# Nanobody substitutions against a Pseudonocardia Asp23/Gls24 family protein

The target, an Asp23/Gls24 family envelope stress response protein from Pseudonocardia (possibly one domain of it): MTEVRYHVGERLLARLAARHARQVPGVAGLHPAGATARVEGGSAEVALAIVTRLGYNCRDVAVAVQRAVGGALTRYTGLDVRVRVTITDVLLD

The starting nanobody: DVQLQESGGGLVQAGGSLRLSCAASGSTSSIILRGWWRQAPGKEREFVARITSSGDIGLADSVKGRFTISIDSAENTLALQMNRLKPEDTAVYYCFALSSSMYWGQGTQVTVSS

Modelled complex:
């Protein structure tokens, strides 16, 4: 196995995760390079760094992102998906 | 690119067994996960089983204890052994591979009569 080949599949998962995260109400966007994924064994570790919109509870947005992304990627892959969400900024306006 | 071809579907009575095969060709060394999904008439496509490049196996709850997934690396062939089949297992079964994209086979029909 080569590390390069695994990076390609992990980038696909990260892009799918970012797409689903952006669809959650209260997410204004992602930090640049703010979506990563790593597959090891039967698990996928997904990290998302998001920017939230003013007027939303940040914790509620983070939980919603975890649920939406985790659910979608589990359905696509059958892996045990763990999602970590970090809020890096709040978009004012 | 990855090409996937399923075989082994058919008609079987409840309680019977079938073995599905999926031959993979193309850039197969980059595949990090392979598996089987199924779609029954009028339903969404659902996960059945997968095996990772490290050999870790996952199965949907509805098939645990009845289905076994394996890979023959010498022939680059993914297999699904389906035992104790039930009418609710009736579906089109799709081979799936995760690599640079999500690759799908054309599907093979499995019909389980009561």
């Amino acid at each position: 196995m080569t590390e390069v080949r695994y990076h390609v599949g992990e980038r696909l998962l990260a892009r799918l995760a970012a797409r689903h995260a952006r669809q959650v109400p209260g997410v204004a966007g992602l930090h640049p390079a703010g979506a990563t994924a790593r597959v090891e064994g039967g698990s996928a570790e997904v990290a998302l760094a998001i920017v939230t919109r003013l007027g939303y509870n940040c914790r509620d947005v983070a939980v919603a992102v975890q649920r939406a992304v985790g659910g979608a990627l589990t359905r696509y892959t059958g892996l045990d998906v763990r999602v970590r969400v970090t809020i890096t900024d709040v978009l004012l306006d | 690119d990855v090409q996937l071809q399923e075989s082994g579907g058919g008609l079987v009575q409840a309680g019977g067994s079938l073995r599905l095969s999926c031959a993979a060709s193309g850039s197969t060394s980059s595949i990090i996960l392979r598996g089987w999904w199924r779609q029954a008439p009028g339903k969404e496509r659902e996960f059945v089983a997968r095996i990772t490049s490290s050999g870790d196996i996952g199965l949907a709850d509805s098939v645990k204890g009845r289905f076994t997934i394996s890979i023959d690396s010498a022939e680059n062939t993914l297999a699904l052994q389906m035992n104790r089949l039930k009418p609710e297992d009736t579906a089109v079964y799709y081979c799936f591979a995760l690599s640079s994209s999500m690759y799908w086979g054309q599907g093979t029909q499995v019909t389980v009569s009561s």

The site combined helical target residues, including Tyr6, Leu12, Leu13 and Tyr76, with strand residue Val39 and loop residues Arg5, Gly41, Gly42, Gly78 and Leu79. The binder met it with all three CDRs, plus framework Trp37 and Phe47. Numbering is sequential along each chain, with no antibody scheme.

All structures and outcomes here were computed, and none was measured. Each variant was built on and compared with the incumbent, the best design up to that point.

## The CDR loops along the site

The first variant was S29D/S30Y/R50K. Binder Ser29 and Ser30 grazed target Arg5, while Arg50 in CDR2 hydrogen-bonded to the backbone of target Gly42 and Gly78 and packed on Gly78 and Leu79. It was predicted to bind more weakly. No reliable pose emerged, leaving the substitutions' separate effects unknown.

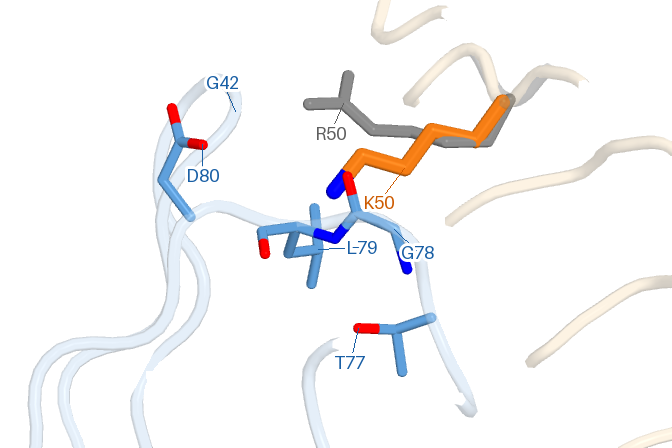
R50K overlaid on the earlier pose near target Gly42, Gly78 and Leu79, with the old side chain gray, the new one orange and target residues blue. The close-ups each come from a single predicted structure, whose polar contacts are dashed; some don't hold up in repeat predictions, and the text doesn't count them.

I32V/S100G trimmed binder Ile32 in CDR1, which lay against target Tyr6, Gly9 and Val39, and Ser100 in CDR3, which brushed target Val8, Leu12 and Arg15. Predicted binding weakened. The complex could not be placed confidently; lost packing or a looser CDR3 could have contributed.

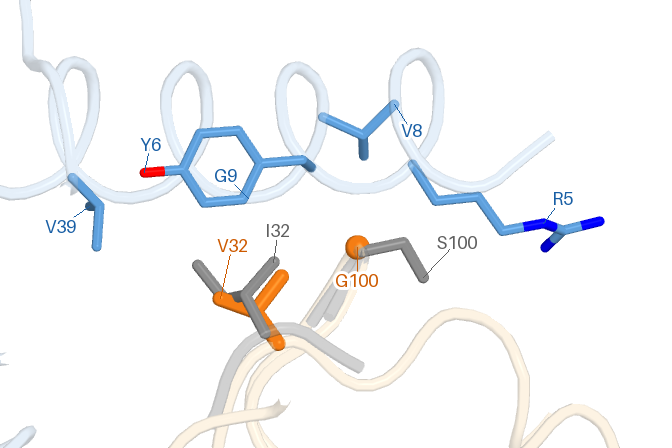
I32V/S100G with target Tyr6, Val8, Gly9 and Val39.

S29Q/R50T/L98F changed binder Ser29, beside target Arg5; Arg50, with its backbone hydrogen bonds; and Leu98 in CDR3, which rested on target Leu12 and Leu13. This variant was also predicted to bind more weakly. Its pose was uncertain, though threonine is probably too short to replace arginine's bonds.

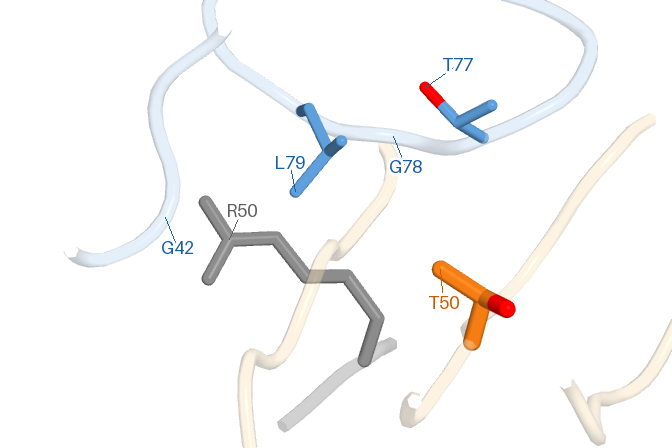
R50T with target Gly42, Thr77, Gly78 and Leu79.

I32F/D56Y/M102Y put aromatics at binder Ile32, on target Tyr6, Gly9 and Val39; Asp56, on target Gly41 and Gly42; and Met102, just reaching target Leu12 and Tyr76. Weaker binding was predicted. There was no dependable pose, but rings may have crowded spots lying close to the target backbone.

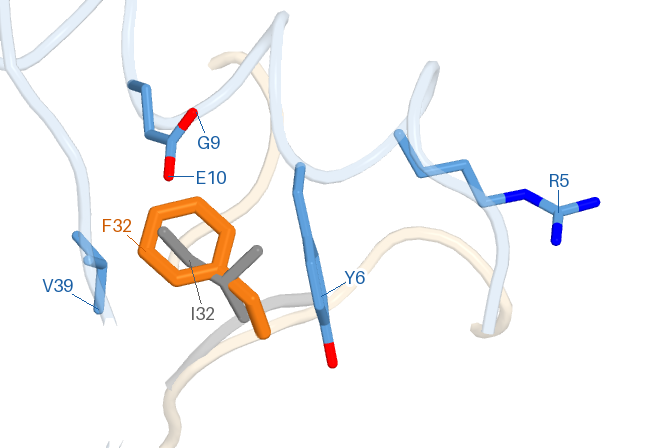
I32F overlaid on the earlier pose near target Tyr6, Gly9 and Val39.

R50K alone replaced the binder arginine spanning target Gly42 and Gly78. It was predicted to bind more weakly, and the starting design remained the incumbent. No convincing pose was found. Since lysine keeps the charge, the site likely needed arginine's flat guanidinium group, which can donate hydrogen bonds in several directions.

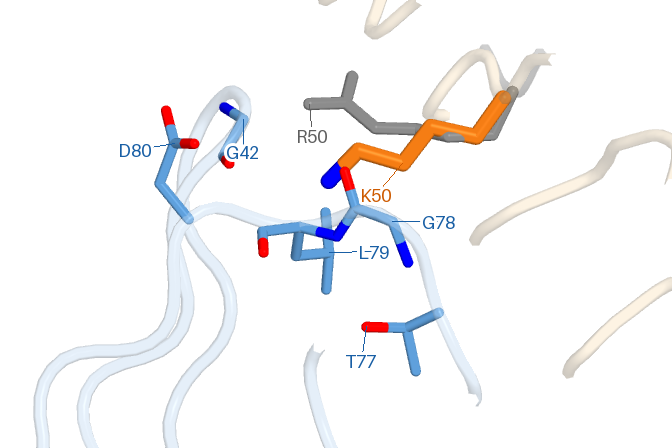
R50K overlaid on the earlier pose beside target Gly42, Gly78, Leu79 and Asp80.

## CDR1 and the target's N-terminal region

I32T made a single substitution at the binder isoleucine touching target Tyr6, Gly9 and Val39. The variant was predicted to bind far more tightly and became the incumbent. Thr32 packed only on Val39, so added contact did not explain the gain. A smaller, still branched side chain with a hydroxyl may have better suited the nearby polar backbone.

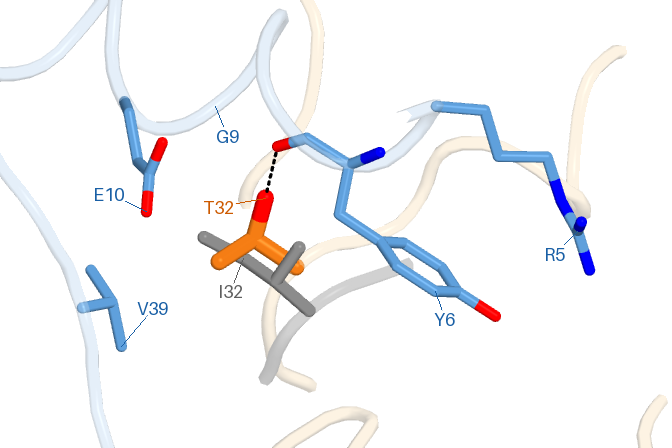
I32T with target Tyr6, Gly9 and Val39.

S29D/S100D added negative charge at binder Ser29, now without a steady contact, and Ser100, at the edge of target Val8, Leu12 and Arg15. Tighter binding was predicted, and both substitutions were carried forward. Neither aspartate gained a contact, although binder Leu33 picked up packing on target Leu79, and Asp56 a hydrogen bond to the target's Gly42 backbone. Longer-range attraction to target Arg5 and Arg15 was a plausible contributor.

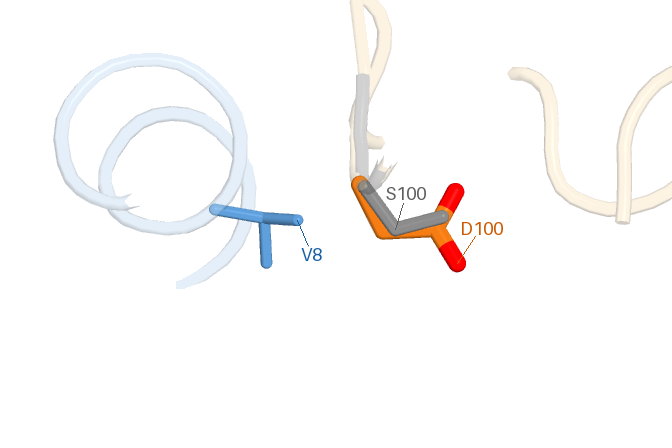
S100D beside target Val8.

T32S/S53T removed a methyl from binder Thr32, which sat on target Val39, and added one to Ser53 in CDR2, which had no stable contact. Predicted binding was much weaker. No trustworthy pose resulted. Serine may have given up the packing on Val39, but S53T could also have been responsible.

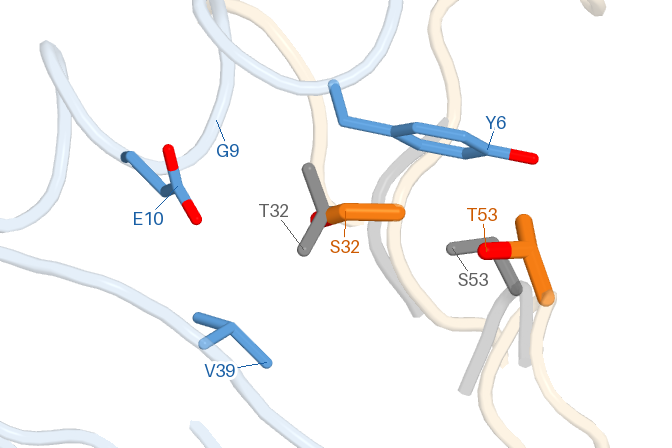
T32S/S53T overlaid on the earlier pose near target Tyr6, Gly9 and Val39.

## CDR3, the helical face and neighbouring loops

S30T/L98F enlarged binder Ser30, which skimmed target Val8, and Leu98, which packed on target Leu12 and Leu13. The pair was predicted to bind far more weakly. Thr30 only grazed target Arg5, whereas Phe98 kept both leucines and added target Leu16 and Thr77. Binder Trp37, Phe47 and Asp100 gained contacts too, but Thr32 left target Val39 and Trp37 left target Thr77. The ring may have shifted the binder into a poorer overall fit.

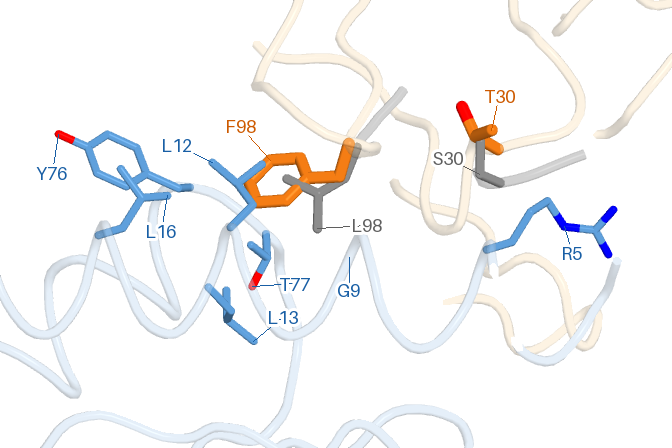
L98F/S30T with target Arg5, Leu12, Leu13, Leu16 and Thr77.

S101G/M102K altered binder Ser101, lightly touching target Leu12, and Met102, now packed on target Tyr76. Much weaker binding was predicted. The pose was unresolved; a charge on this hydrophobic patch and extra loop flexibility were both possible costs.

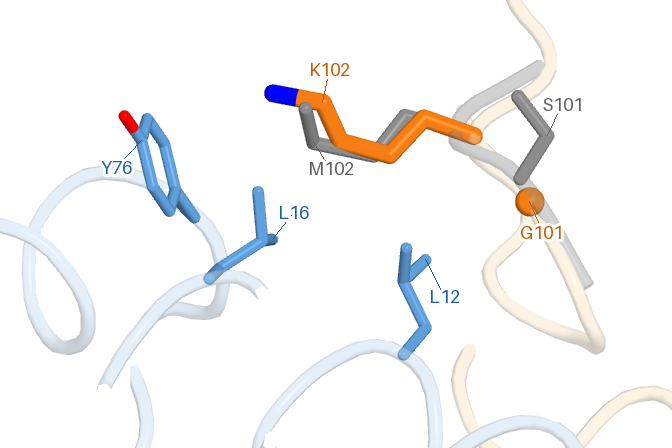
M102K/S101G overlaid on the earlier pose near target Leu12, Leu16 and Tyr76.

D29G/S30Y/S53T changed binder Asp29 and Ser53, neither in steady contact, and Ser30, just touching target Val8. It was predicted to bind far more weakly. Tyr30 nevertheless packed on and hydrogen-bonded to target Arg5, binder Arg50 gained a bond to the target's Gly42 backbone, and Met102 reached target Leu16. Gly29 and Thr53 made no steady contact. These contacts did not account for the loss, which might have reflected the missing charge or altered loop shape.

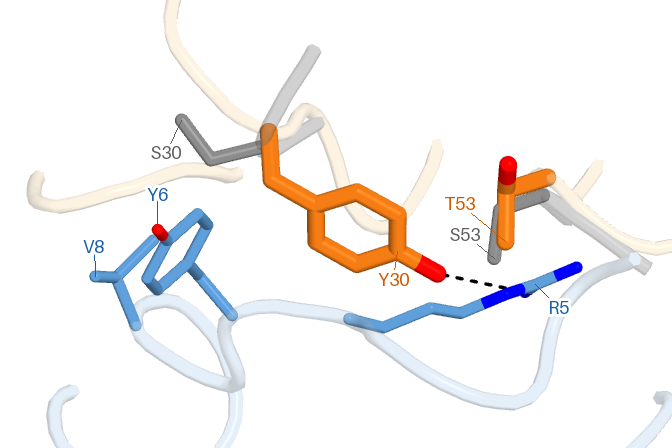
S30Y/S53T with target Arg5, Tyr6 and Val8.

I31V/R50K paired binder Ile31, which had no lasting contact, with Arg50, which bonded to the target's Gly78 backbone and lay on Gly78 and Leu79. Predicted binding fell sharply. No credible pose remained, consistent with R50K alone, though I31V may have added to the loss.

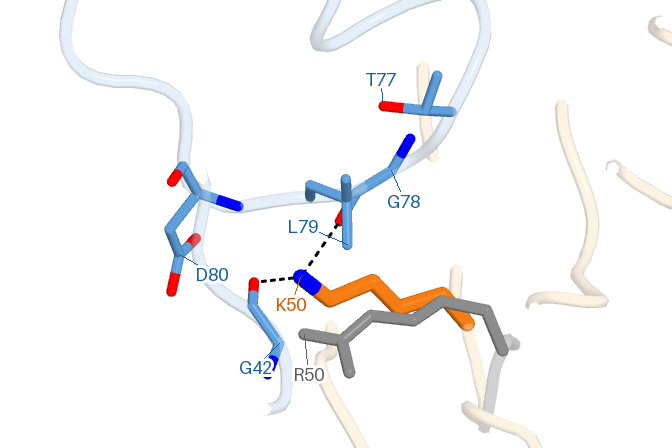
R50K with target Gly42, Gly78, Leu79 and Asp80.

D56G/F96L/M102F involved binder Asp56, packed on target Gly41 and Gly42 and bonded to the latter's backbone; Phe96, grazing target Tyr76; and Met102, packed on that tyrosine. This variant was predicted to bind more tightly and became the incumbent. Phe102 covered target Leu12, Leu16 and Tyr76, while Gly56 and Leu96 made only glancing contact. Binder Asp29 formed a salt bridge with target Arg5, and Arg50 gained packing and a backbone hydrogen bond at target Gly42. The ring plausibly filled the hydrophobic patch while glycine made room for Arg50, but neither was tested alone.

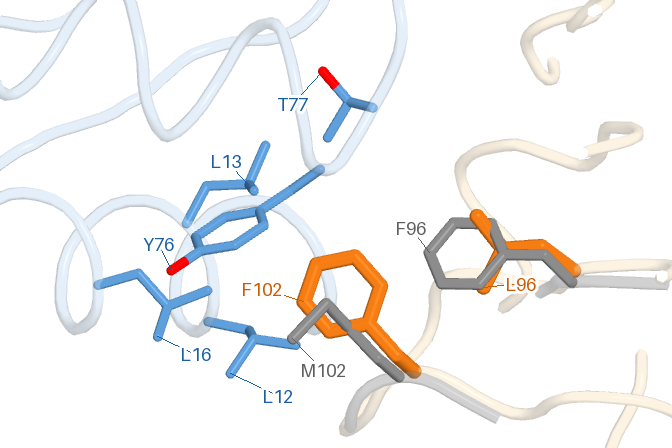
M102F/F96L with target Leu12, Leu13, Leu16 and Tyr76.

## The rim around target Arg5 and Val8

S30D/G56D/D100L changed three lightly engaged binder residues: Ser30 by target Arg5, Gly56 by target Gly41 and Gly42, and Asp100 by target Val8, Leu12 and Arg15. Weaker binding was predicted. Asp30 brushed target Tyr6 and Val8, Asp56 packed on the target glycines, and Leu100 packed on Val8. However, the Asp29 salt bridge disappeared, as did packing by binder Arg50 on Gly42 and Thr52 on Gly41. The new contacts apparently did not repay those losses.

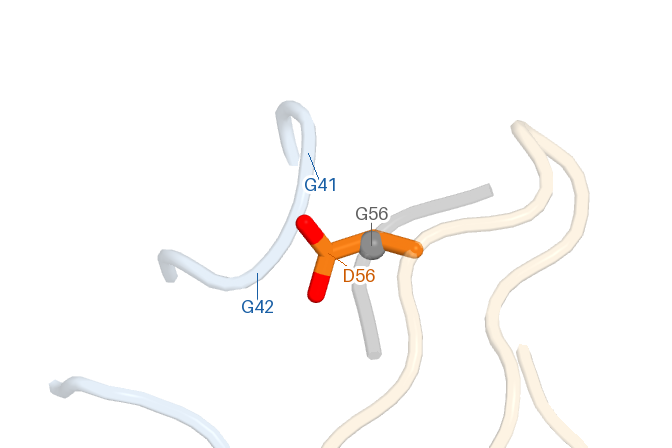
G56D beside target Gly41 and Gly42.

S53L/D100M placed hydrophobic side chains at binder Ser53, now packed on target Tyr6, and Asp100, near target Val8, Leu12 and Arg15. The variant was predicted to bind much more weakly. Leu53 packed on target His7 instead, Met100 lay on Val8, and binder Thr32 gained a bond to the target's Gly9 backbone. The Asp29 salt bridge was lost again, along with binder Trp37's bond to the backbone of target Arg75. Packing on Val8 seemed a poor trade, although Leu53 may have shared the blame.

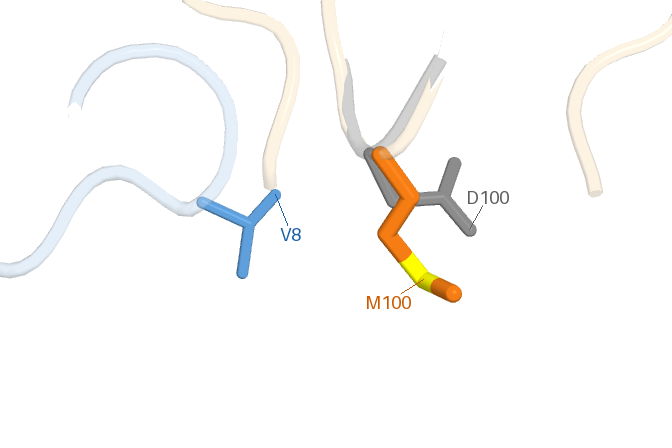
D100M beside target Val8.

D29S/T32Y/L98G replaced binder Asp29, salt-bridged to target Arg5; Thr32, bonded to the target's Tyr6 backbone and packed on Val39; and Leu98, resting on target Leu13. Far weaker binding was predicted. No pose was well supported, perhaps because charge pairing, compact fit and hydrophobic packing were disturbed together.

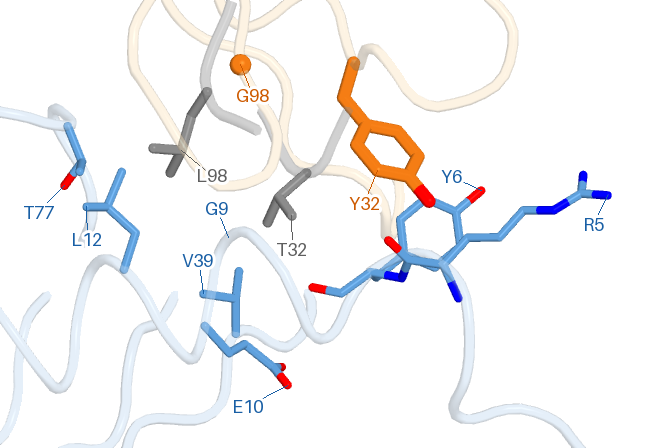
T32Y/L98G overlaid on the earlier pose near target Tyr6, Gly9, Leu12 and Val39.

## The complete interface

The best design carried S29D/I32T/D56G/F96L/S100D/M102F. It was predicted to bind far more tightly than the start, with a confidently modelled interface.

Its sequence: DVQLQESGGGLVQAGGSLRLSCAASGSTDSITLRGWWRQAPGKEREFVARITSSGGIGLADSVKGRFTISIDSAENTLALQMNRLKPEDTAVYYCLALSDSFYWGQGTQVTVSS

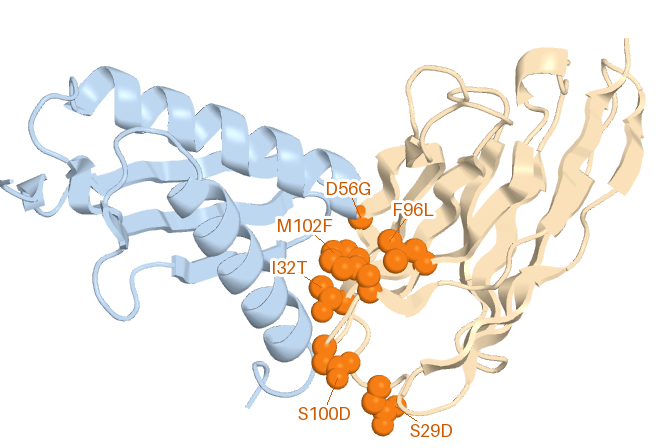
The whole final complex, with the target pale blue, the binder pale orange and side chains that differ from the start as orange spheres.

The clearest preferences in the predictions came from single substitutions. They favored threonine at binder position 32, against target Val39 and the Tyr6 backbone, and arginine at 50, bonded to the backbone of target Gly42 and Gly78. In the model, binder Thr52 and Ser54 also bonded to the target's Gly41 backbone, and Ser53 packed on target Tyr6.

On the hydrophobic face, the predictions favored binder Leu98 on target Leu13 and Phe102 across target Leu12, Leu16 and Tyr76. Binder Leu33, Trp37 and Phe47 covered the target from Arg75 to Leu79, though they were never varied. At the rim, the favored combination had aspartates at 29 and 100, near target Arg5 and Arg15, with glycine at 56.

The predictions argued against lysine at binder position 50. Less certainly, because other substitutions came with them, they disfavored aromatics or serine at 32, phenylalanine or glycine at 98, larger residues at 30 and 53, hydrophobic residues at 100 and lysine at 102. Added contacts alone were a poor guide to predicted binding at this site.